# Mutating a minibinder against a hydrogenase nickel incorporation protein

The target was a hydrogenase nickel incorporation protein from Thermoprotei.

Target sequence: MHEWALAEAVARTVEELVVKGRDVREVEVVLGELQAVDEGVFELALKELFEEMRREKGIDVQGFKITREKAAFKCQVCGHTWTLEEWPVKEEFREAVHFVPEVVHSHYSCPRCGSRDFEITAGRGVKVRVI

Starting binder: NIEEVDVGNEAALKHVPKAILLLYRLLLASGEYTDEEIYEILEDVLSRFFRNAKGMSAEEARKEAKRIVKEVLENQ

Predicted starting complex, target first:
């Protein structure tokens, strides 16, 4: 995913909330671990878009921060939960997983029982929180 | 009061064809799967993506996944 397109989506989301009457002072962007995002490029893009928003629309976002959310999974057969630290994705699949997180289902399985019947419970996507 | 909104799913759709091709190549190179099994794996992956990213029903997601996998792999 291109960092600028993601930053534009965040900025559009913030603008829409402000137009609806939400008093937005601080923005948190939560990056799921399964997403391939260069945080430095993403942060730069957000700074520029929020500055443009202030300059052109009078929307003054006072600050933002970027945090990460660890990926988590739950086996639908045995109930075991795990993270990428405990059970990493194979290197050769990493690029495809970063494009489409659900690729993990093609080769990844529950480390306890071996089932491929599991769900992604955290860290799949990108969330915007406003304060 | 915190308001939380998911973003980026629509932009991720642009990468679906590339992800399908990459995954197809990996599964083929493994030598572990028949062509039919590879298609089933690709369809399952993409079906799950549509359910998670677009909120499709299981039936809608499966139908769309079958269409896209066929289009990507057979229209080269």
């Amino acid at each position: 995913m291109h960092e600028w397109a993601l930053a534009e989506a965040v900025a559009r989301t913030v603008e829409e909330l402000v137009v609806k009457g939400r008093d937005v002072r601080e923005v948190e962007v939560v990056l799921g671990e399964l997403q391939a995002v260069d945080e430095g490029v993403f942060e730069l893009a957000l700074k520029e878009l929020f500055e443009e928003m202030r300059r052109e629309k009078g929307i003054d976002v006072q600050g933002f921060k970027i945090t990460r959310e660890k990926a988590a999974f739950k086996c639908q057969v045995c109930g075991h939960t795990w993270t990428l630290e405990e059970w990493p994705v194979k290197e050769e699949f990493r690029e495809a997983v970063h494009f489409v997180p659900e690729v993990v289902h093609s080769h990844y399985s529950c480390p306890r029982c071996g089932s491929r019947d599991f769900e992604i419970t955290a860290g799949r996507g990108v969330k915007v929180r406003v304060i | 009061n915190i308001e939380e909104v998911d973003v980026g799913n629509e932009a991720a759709l642009k990468h679906v064809p590339k992800a399908i091709l990459l995954l197809y190549r990996l599964l083929l190179a493994s030598g572990e799967y028949t062509d039919e099994e590879i298609y089933e794996i690709l369809e399952d992956v993409l079906s799950r993506f549509f359910r998670n990213a677009k909120g499709m029903s299981a039936e809608e997601a499966r139908k769309e996944a079958k269409r896209i996998v066929k289009e990507v792999l057979e229209n080269q």

Every structure described here, and every gain, loss or lack of change in affinity, was computed rather than measured.

## Candidate 1: Asn9His

Asn9, in the binder's first helix, hydrogen-bonded to target Arg124. With Asn9His, predicted affinity went down. Histidine found no steady partner, and although binder Ala11 now touched target Leu6, the lost hydrogen bond probably mattered more.

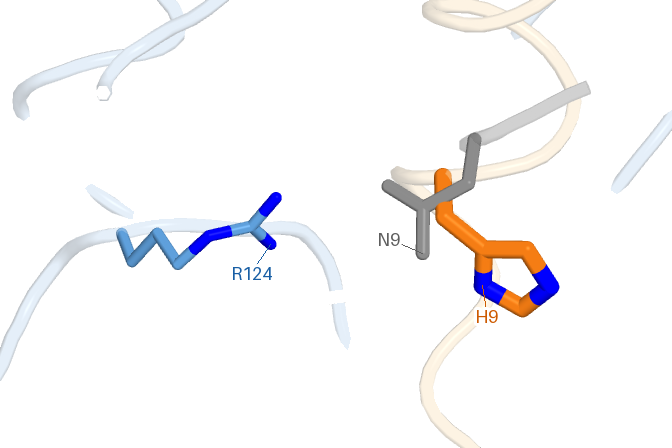
Asn9His beside target Arg124, with the old side chain gray, the new one orange and the target residue blue. Throughout, dashed lines are the polar contacts of just the one model drawn; the text goes by what most predictions agree on, which may be fewer bonds.

## Candidate 2: Leu26Lys, Asp44Ser, Val45Ala

Binder Leu26 rested against target Glu92 and Phe93. In the second helix, Asp44 grazed target His105, while Val45 met target Glu102, Val103 and Ser106. The predicted effect on affinity was strongly detrimental. The binder could not be placed reliably, perhaps because two hydrophobic contacts were disrupted at once.

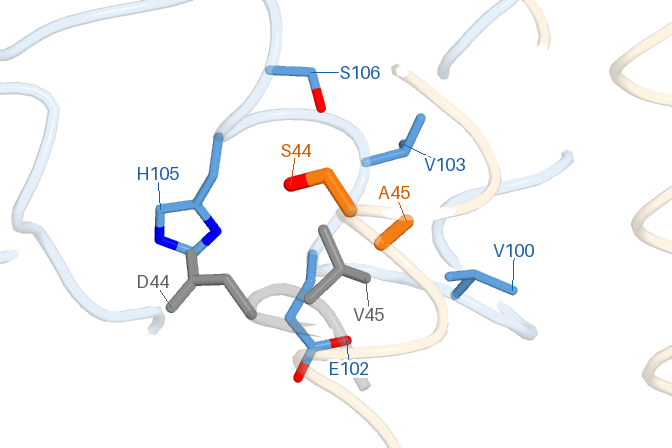
Val45Ala and Asp44Ser with target Val100, Glu102, Val103, His105 and Ser106.

## Candidate 3: Glu3Gly

Glu3, in the binder's strand, touched target Leu17, formed a salt bridge with Arg22 and shared a backbone hydrogen bond with Val130. Glu3Gly had essentially no effect on modelled binding. Glycine only brushed the target, and binder Ile2 lost contact with target Arg129, suggesting that this end of the strand contributed little. The starting design was kept.

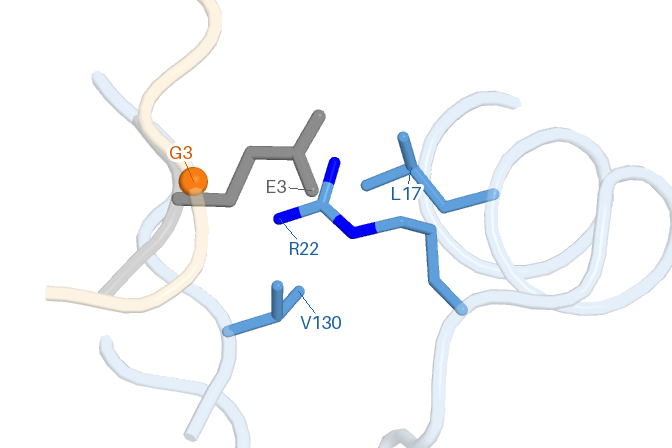
Glu3Gly with target Leu17, Arg22 and Val130.

## Candidate 4: Val7Ala

Val7, in the loop after the binder's strand, lay against target Val126 and Val128 and bonded to the Val126 backbone. The substitution was predicted to be neutral for affinity and was not kept. Alanine preserved the backbone bond and met target Ala9 and Val10, apparently trading one small hydrophobic contact for another.

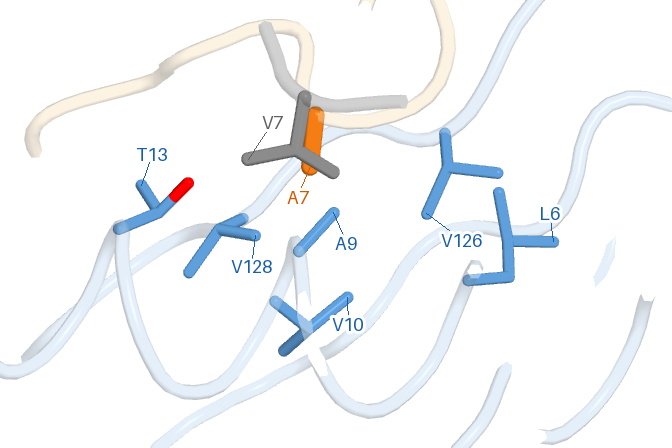
Val7Ala with target Ala9, Val10, Val126 and Val128.

## Candidate 5: Lys18Arg

Lys18, in the binder's first helix, formed a salt bridge with target Glu95 and leaned on Phe99. With Lys18Arg, the affinity prediction stayed flat. Arginine, also long and positively charged, reproduced both interactions and seemingly added nothing, so lysine remained.

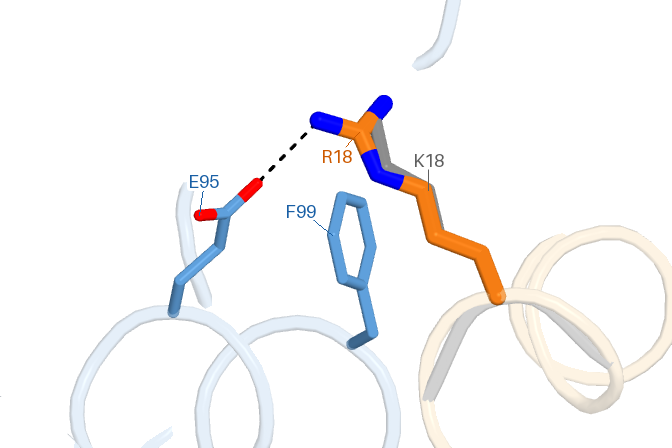
Lys18Arg with target Glu95 and Phe99.

## Candidate 6: Val5Ile, His15Tyr, Leu26Ile

In the binder's strand, Val5 touched target Thr13 and paired with the Val128 backbone. In its first helix, His15 met target Phe99, and Leu26 met target Glu92 and Phe93. The computed effect on affinity was beneficial, making this the best design so far.

Ile5 kept valine's contacts and also reached target Leu17. Tyr15 stayed on target Phe99, touched His2 and hydrogen-bonded to the Met1 and His2 backbones. Ile26 kept the same partners. Binder Val7 also gained target Val10, and binder Ala11 gained target Ala5 and Leu6. Fuller coverage of the target's N-terminal helix probably helped, though no single mutation could be credited.

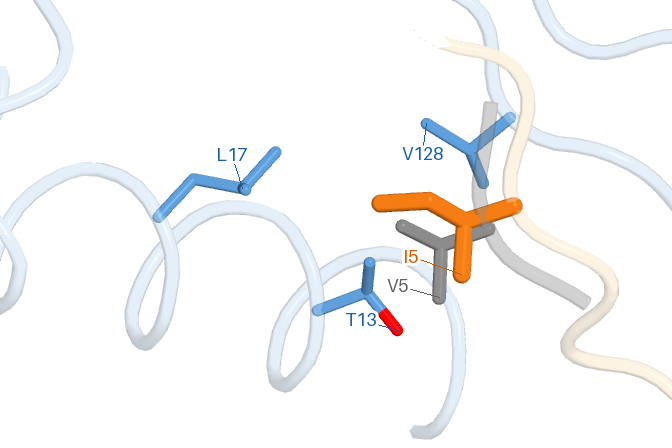
Val5Ile with target Thr13, Leu17 and Val128.

## Candidate 7: Glu4Lys, Lys14Asp, Ala19Lys

Binder Glu4 formed salt bridges with target Lys127 and Arg129. In the first helix, Lys14 skimmed target Ala5 and Glu8, and Ala19 sat against target Val100. These mutations greatly weakened predicted binding, leaving no trustworthy arrangement of the complex. Lys4 may have been repelled by its positive neighbors, or Lys19 may have been too large for alanine's place.

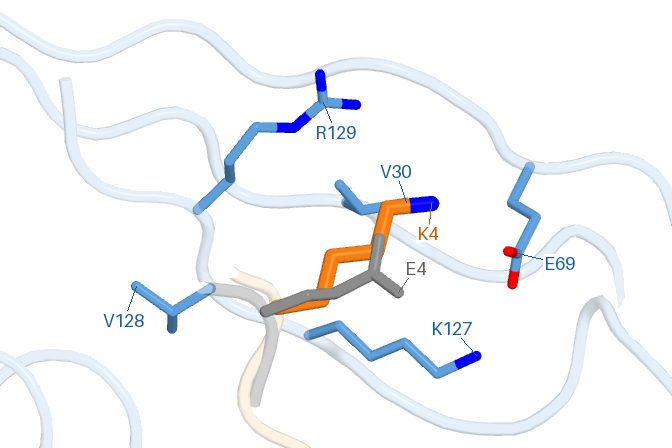
Glu4Lys with target Lys127, Val128 and Arg129.

## Candidate 8: Ala11Val

Ala11, in the binder's first helix, contacted target Ala5 and Leu6. The Ala11Val substitution enhanced predicted affinity and joined the best design so far. Valine had the same partners, so its extra methyl groups probably filled the space against this nonpolar patch more snugly.

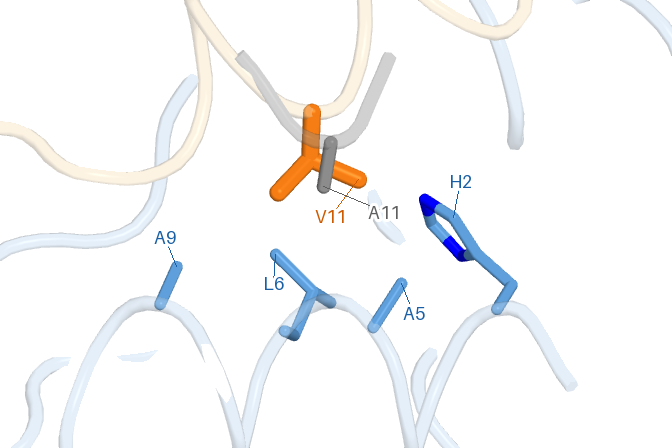
Ala11Val with target His2, Ala5, Leu6 and Ala9.

## Candidate 9: Val7Lys, Val16Ile, Val45Ile

Binder Val7 now nestled among target Ala9, Thr13, Val126 and Val128. Binder Val16 grazed target Val100, and binder Val45 met target Glu102, Val103, His105 and Ser106. Predicted affinity went sharply down.

Lys7 kept its backbone bond and hydrogen-bonded to target Thr13, but no longer packed against either valine. Ile16 remained peripheral, Ile45 lost target His105, and binder Glu4 lost target Lys127. Placing a charge in the largely hydrophobic site at position 7 was a plausible cause, though not isolated.

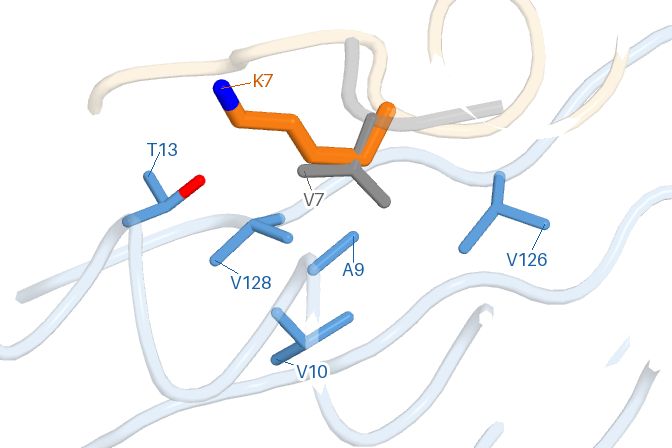
Val7Lys with target Ala9, Thr13, Val126 and Val128.

## Candidate 10: Phe49Lys

Phe49, in the binder's second helix, covered target Val100 and Glu102. The expected effect of Phe49Lys on affinity was detrimental. Lysine kept both partners and added a salt bridge to Glu102, but binder Glu4 lost its bridge to target Lys127, and binder Asn9 its bond to target Arg124. The new charge pair apparently could not replace a broad aromatic surface.

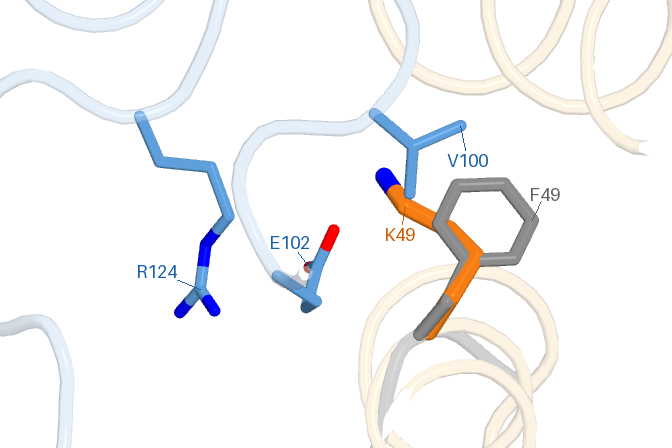
Phe49Lys with target Val100, Glu102 and Arg124.

## Candidate 11: Glu4Gly

Glu4, in the binder's strand, paired with target Lys127 and Arg129. Glu4Gly left predicted binding about the same and was not adopted. Both salt bridges vanished, as did the backbone bond from binder Glu3 to target Val130. Such charge pairs may yield little because water competes for them.

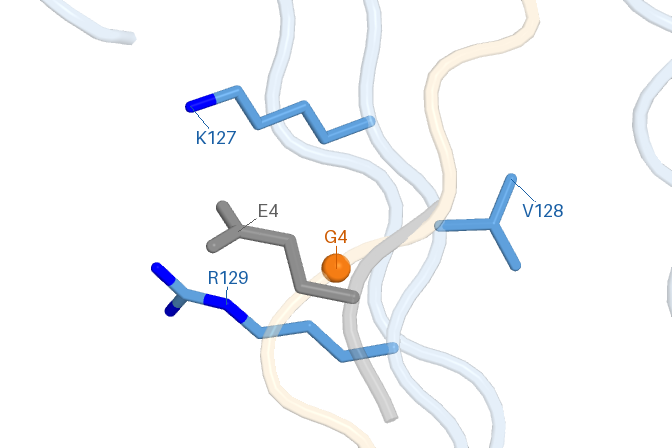
Glu4Gly with target Lys127, Val128 and Arg129.

## Candidate 12: Glu10Trp

Glu10, in the binder's first helix, formed a salt bridge with target Arg12. The substitution reduced computed affinity. Tryptophan lay against target Ala9 and Arg12, but here the charge pair seemed worth more than added bulk.

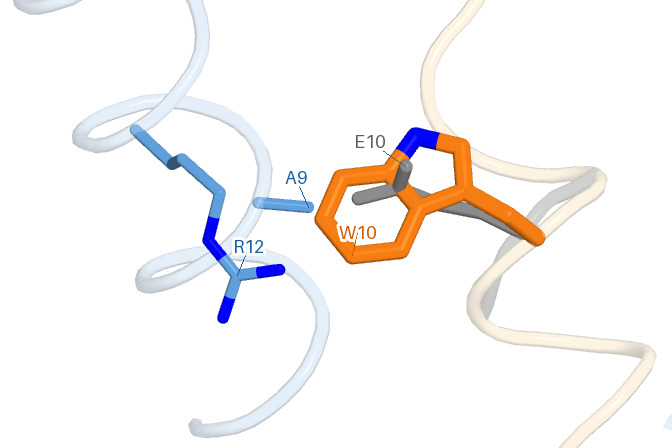
Glu10Trp with target Ala9 and Arg12.

## Candidate 13: Val7Glu, Val11Tyr, Lys18Leu

Binder Val7 contacted target Ala9, Thr13, Val126 and Val128. Binder Val11 met target Ala5 and Leu6, and binder Lys18 met target Phe99. The affinity prediction pointed down.

Glu7 hydrogen-bonded to target Thr13 but stopped packing against Val126 and Val128. Tyr11 added target His98 and Phe99, while Leu18 kept its partner. Elsewhere, the binder lost salt bridges to target Lys127 and Arg12, and Tyr15 left target His2. Charge at position 7 or crowding at position 11 could have been responsible.

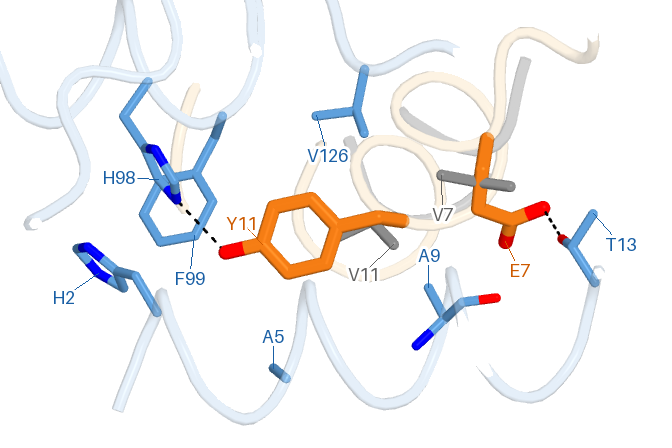
Val7Glu and Val11Tyr with target Ala5, Thr13, His98, Phe99 and Val126.

## Candidate 14: Ile5Val, Tyr15His, Pro17Asp

Binder Ile5 touched target Thr13 and Leu17, binder Tyr15 touched target His2 and Phe99, and binder Pro17 had no lasting partner. The modelled effect on affinity was detrimental. Val5 lost target Leu17 and His15 lost target His2. Binder Gly8's backbone bond to target Val126 and the salt bridge to target Lys127 also disappeared. This suggested that the larger residues had been useful, although Pro17Asp may have contributed.

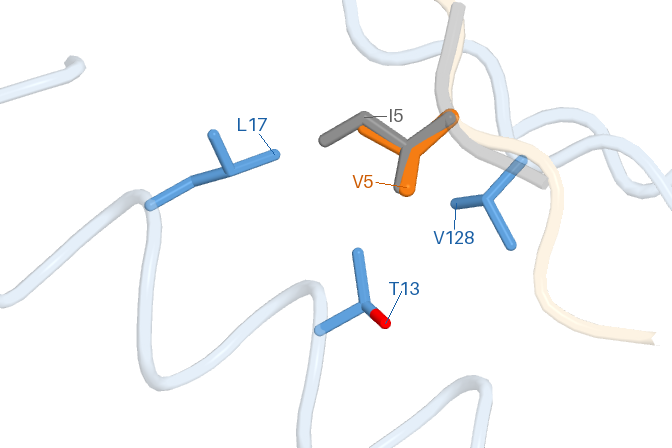
Ile5Val with target Thr13, Leu17 and Val128.

## Candidate 15: Glu4Asn, Glu10Tyr, Ala12Lys

Binder Glu4 paired with target Lys127 and Arg129, and binder Glu10 with target Arg12, while binder Ala12 brushed target Phe99 and Val100. Together the mutations weakened predicted binding.

Asn4 retained only packing against target Arg129, Tyr10 had no stable contact, and Lys12 reached target Gln35 and Pro101. Binder Lys18 regained its bridge to target Glu95, but backbone bonds from binder Glu3 and Gly8 were lost. As with Glu10Trp, losing the charge pair with target Arg12 probably played a part.

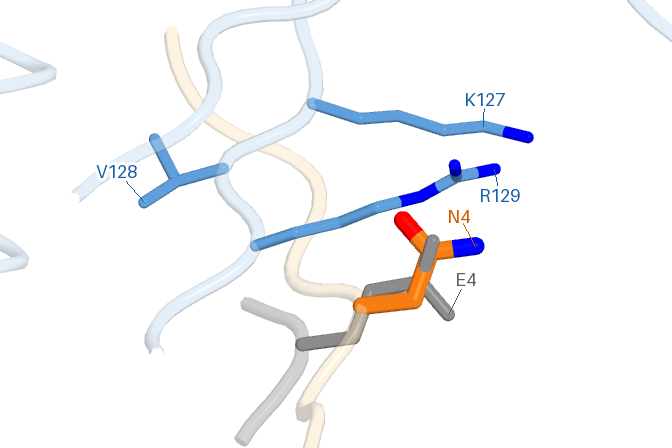
Glu4Asn with target Lys127, Val128 and Arg129.

## Candidate 16: Glu3Asp, Val11Tyr, Ile26Val

Binder Glu3 engaged target Arg22 and Val130, binder Val11 met target Ala5 and Leu6, and binder Ile26 met target Glu92 and Phe93. The substitutions reduced expected affinity. Asp3 and Val26 kept those partners, and Tyr11 again added target His98 and Phe99. Binder Val7 stopped packing against target Val126, and the bridges to target Lys127 and Arg12 broke again, hinting that tyrosine displaced its neighbors.

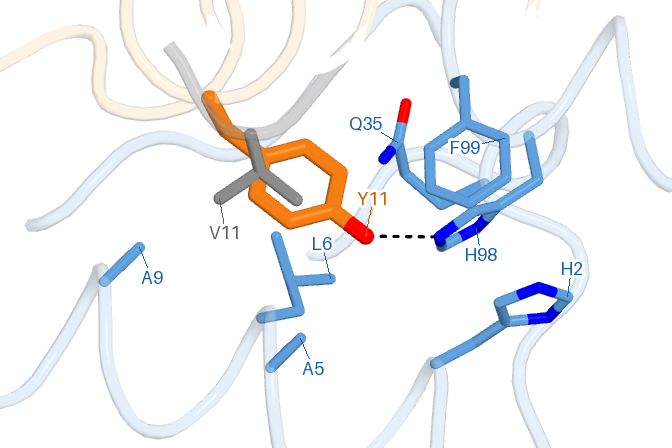
Val11Tyr with target Ala5, Leu6, His98 and Phe99.

## Candidate 17: Asn1Asp, Glu3Val, Asp44Glu

Binder Asn1 and Asp44 only grazed target Val130 and His105, respectively, while binder Glu3 engaged target Arg22 and Val130. Predicted affinity stayed flat, and the mutations were not kept. Asp1 took over the salt bridge to target Arg22, Val3 preserved the backbone bond, and Glu44 made no steady contact. Moving the charge appeared to be an even trade.

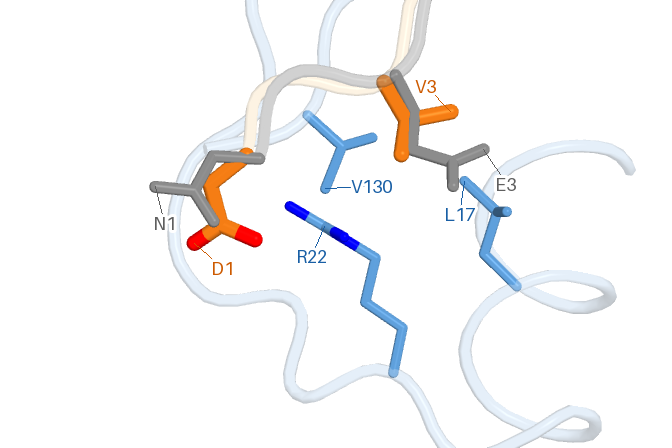
Glu3Val and Asn1Asp with target Leu17, Arg22 and Val130.

## The final design

Candidate 8 was the best overall, carrying Val5Ile, Ala11Val, His15Tyr and Leu26Ile. Its predicted binding was far better than the starting design's, and its interface was modelled with confidence.

Final binder: NIEEIDVGNEVALKYVPKAILLLYRILLASGEYTDEEIYEILEDVLSRFFRNAKGMSAEEARKEAKRIVKEVLENQ

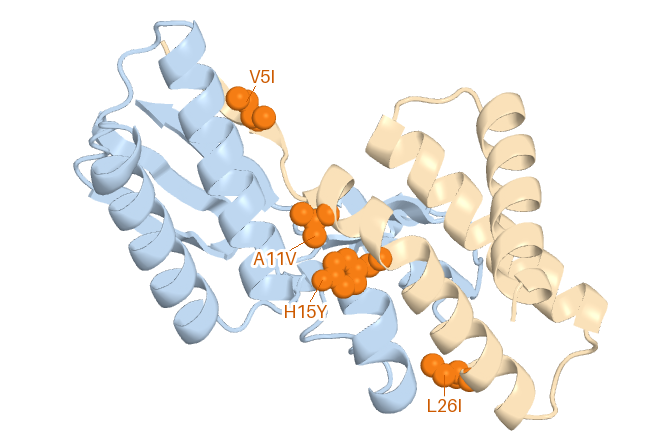
The final complex, with the target pale blue, the binder pale orange and the mutated side chains as orange spheres.

## What this target wants from a binder

Around the target's N-terminal helix and nearby strand, the predictions favored backbone pairing supported by modest hydrophobic side chains: isoleucine at binder position 5, valine or alanine at 7, and valine at 11. They also favored Tyr15 spanning target His2 and Phe99, though only Ala11Val was shown to help on its own.

Among polar contacts, they favored binder Asn9 facing target Arg124 and binder Glu10 facing target Arg12, whereas the charge at binder position 3 or 4 was dispensable. Across the target surface from Glu92 to Ser106, the favored design kept binder Ala19 small, Leu22, Leu23, Ile26 and Val45 hydrophobic, and Phe49 aromatic.

The predictions argued against lysine at binder position 49 and aromatic residues at 10. Less certainly, because these came in combinations, they disfavored charge at 7, 19 or 26, tyrosine at 11 and alanine at 45.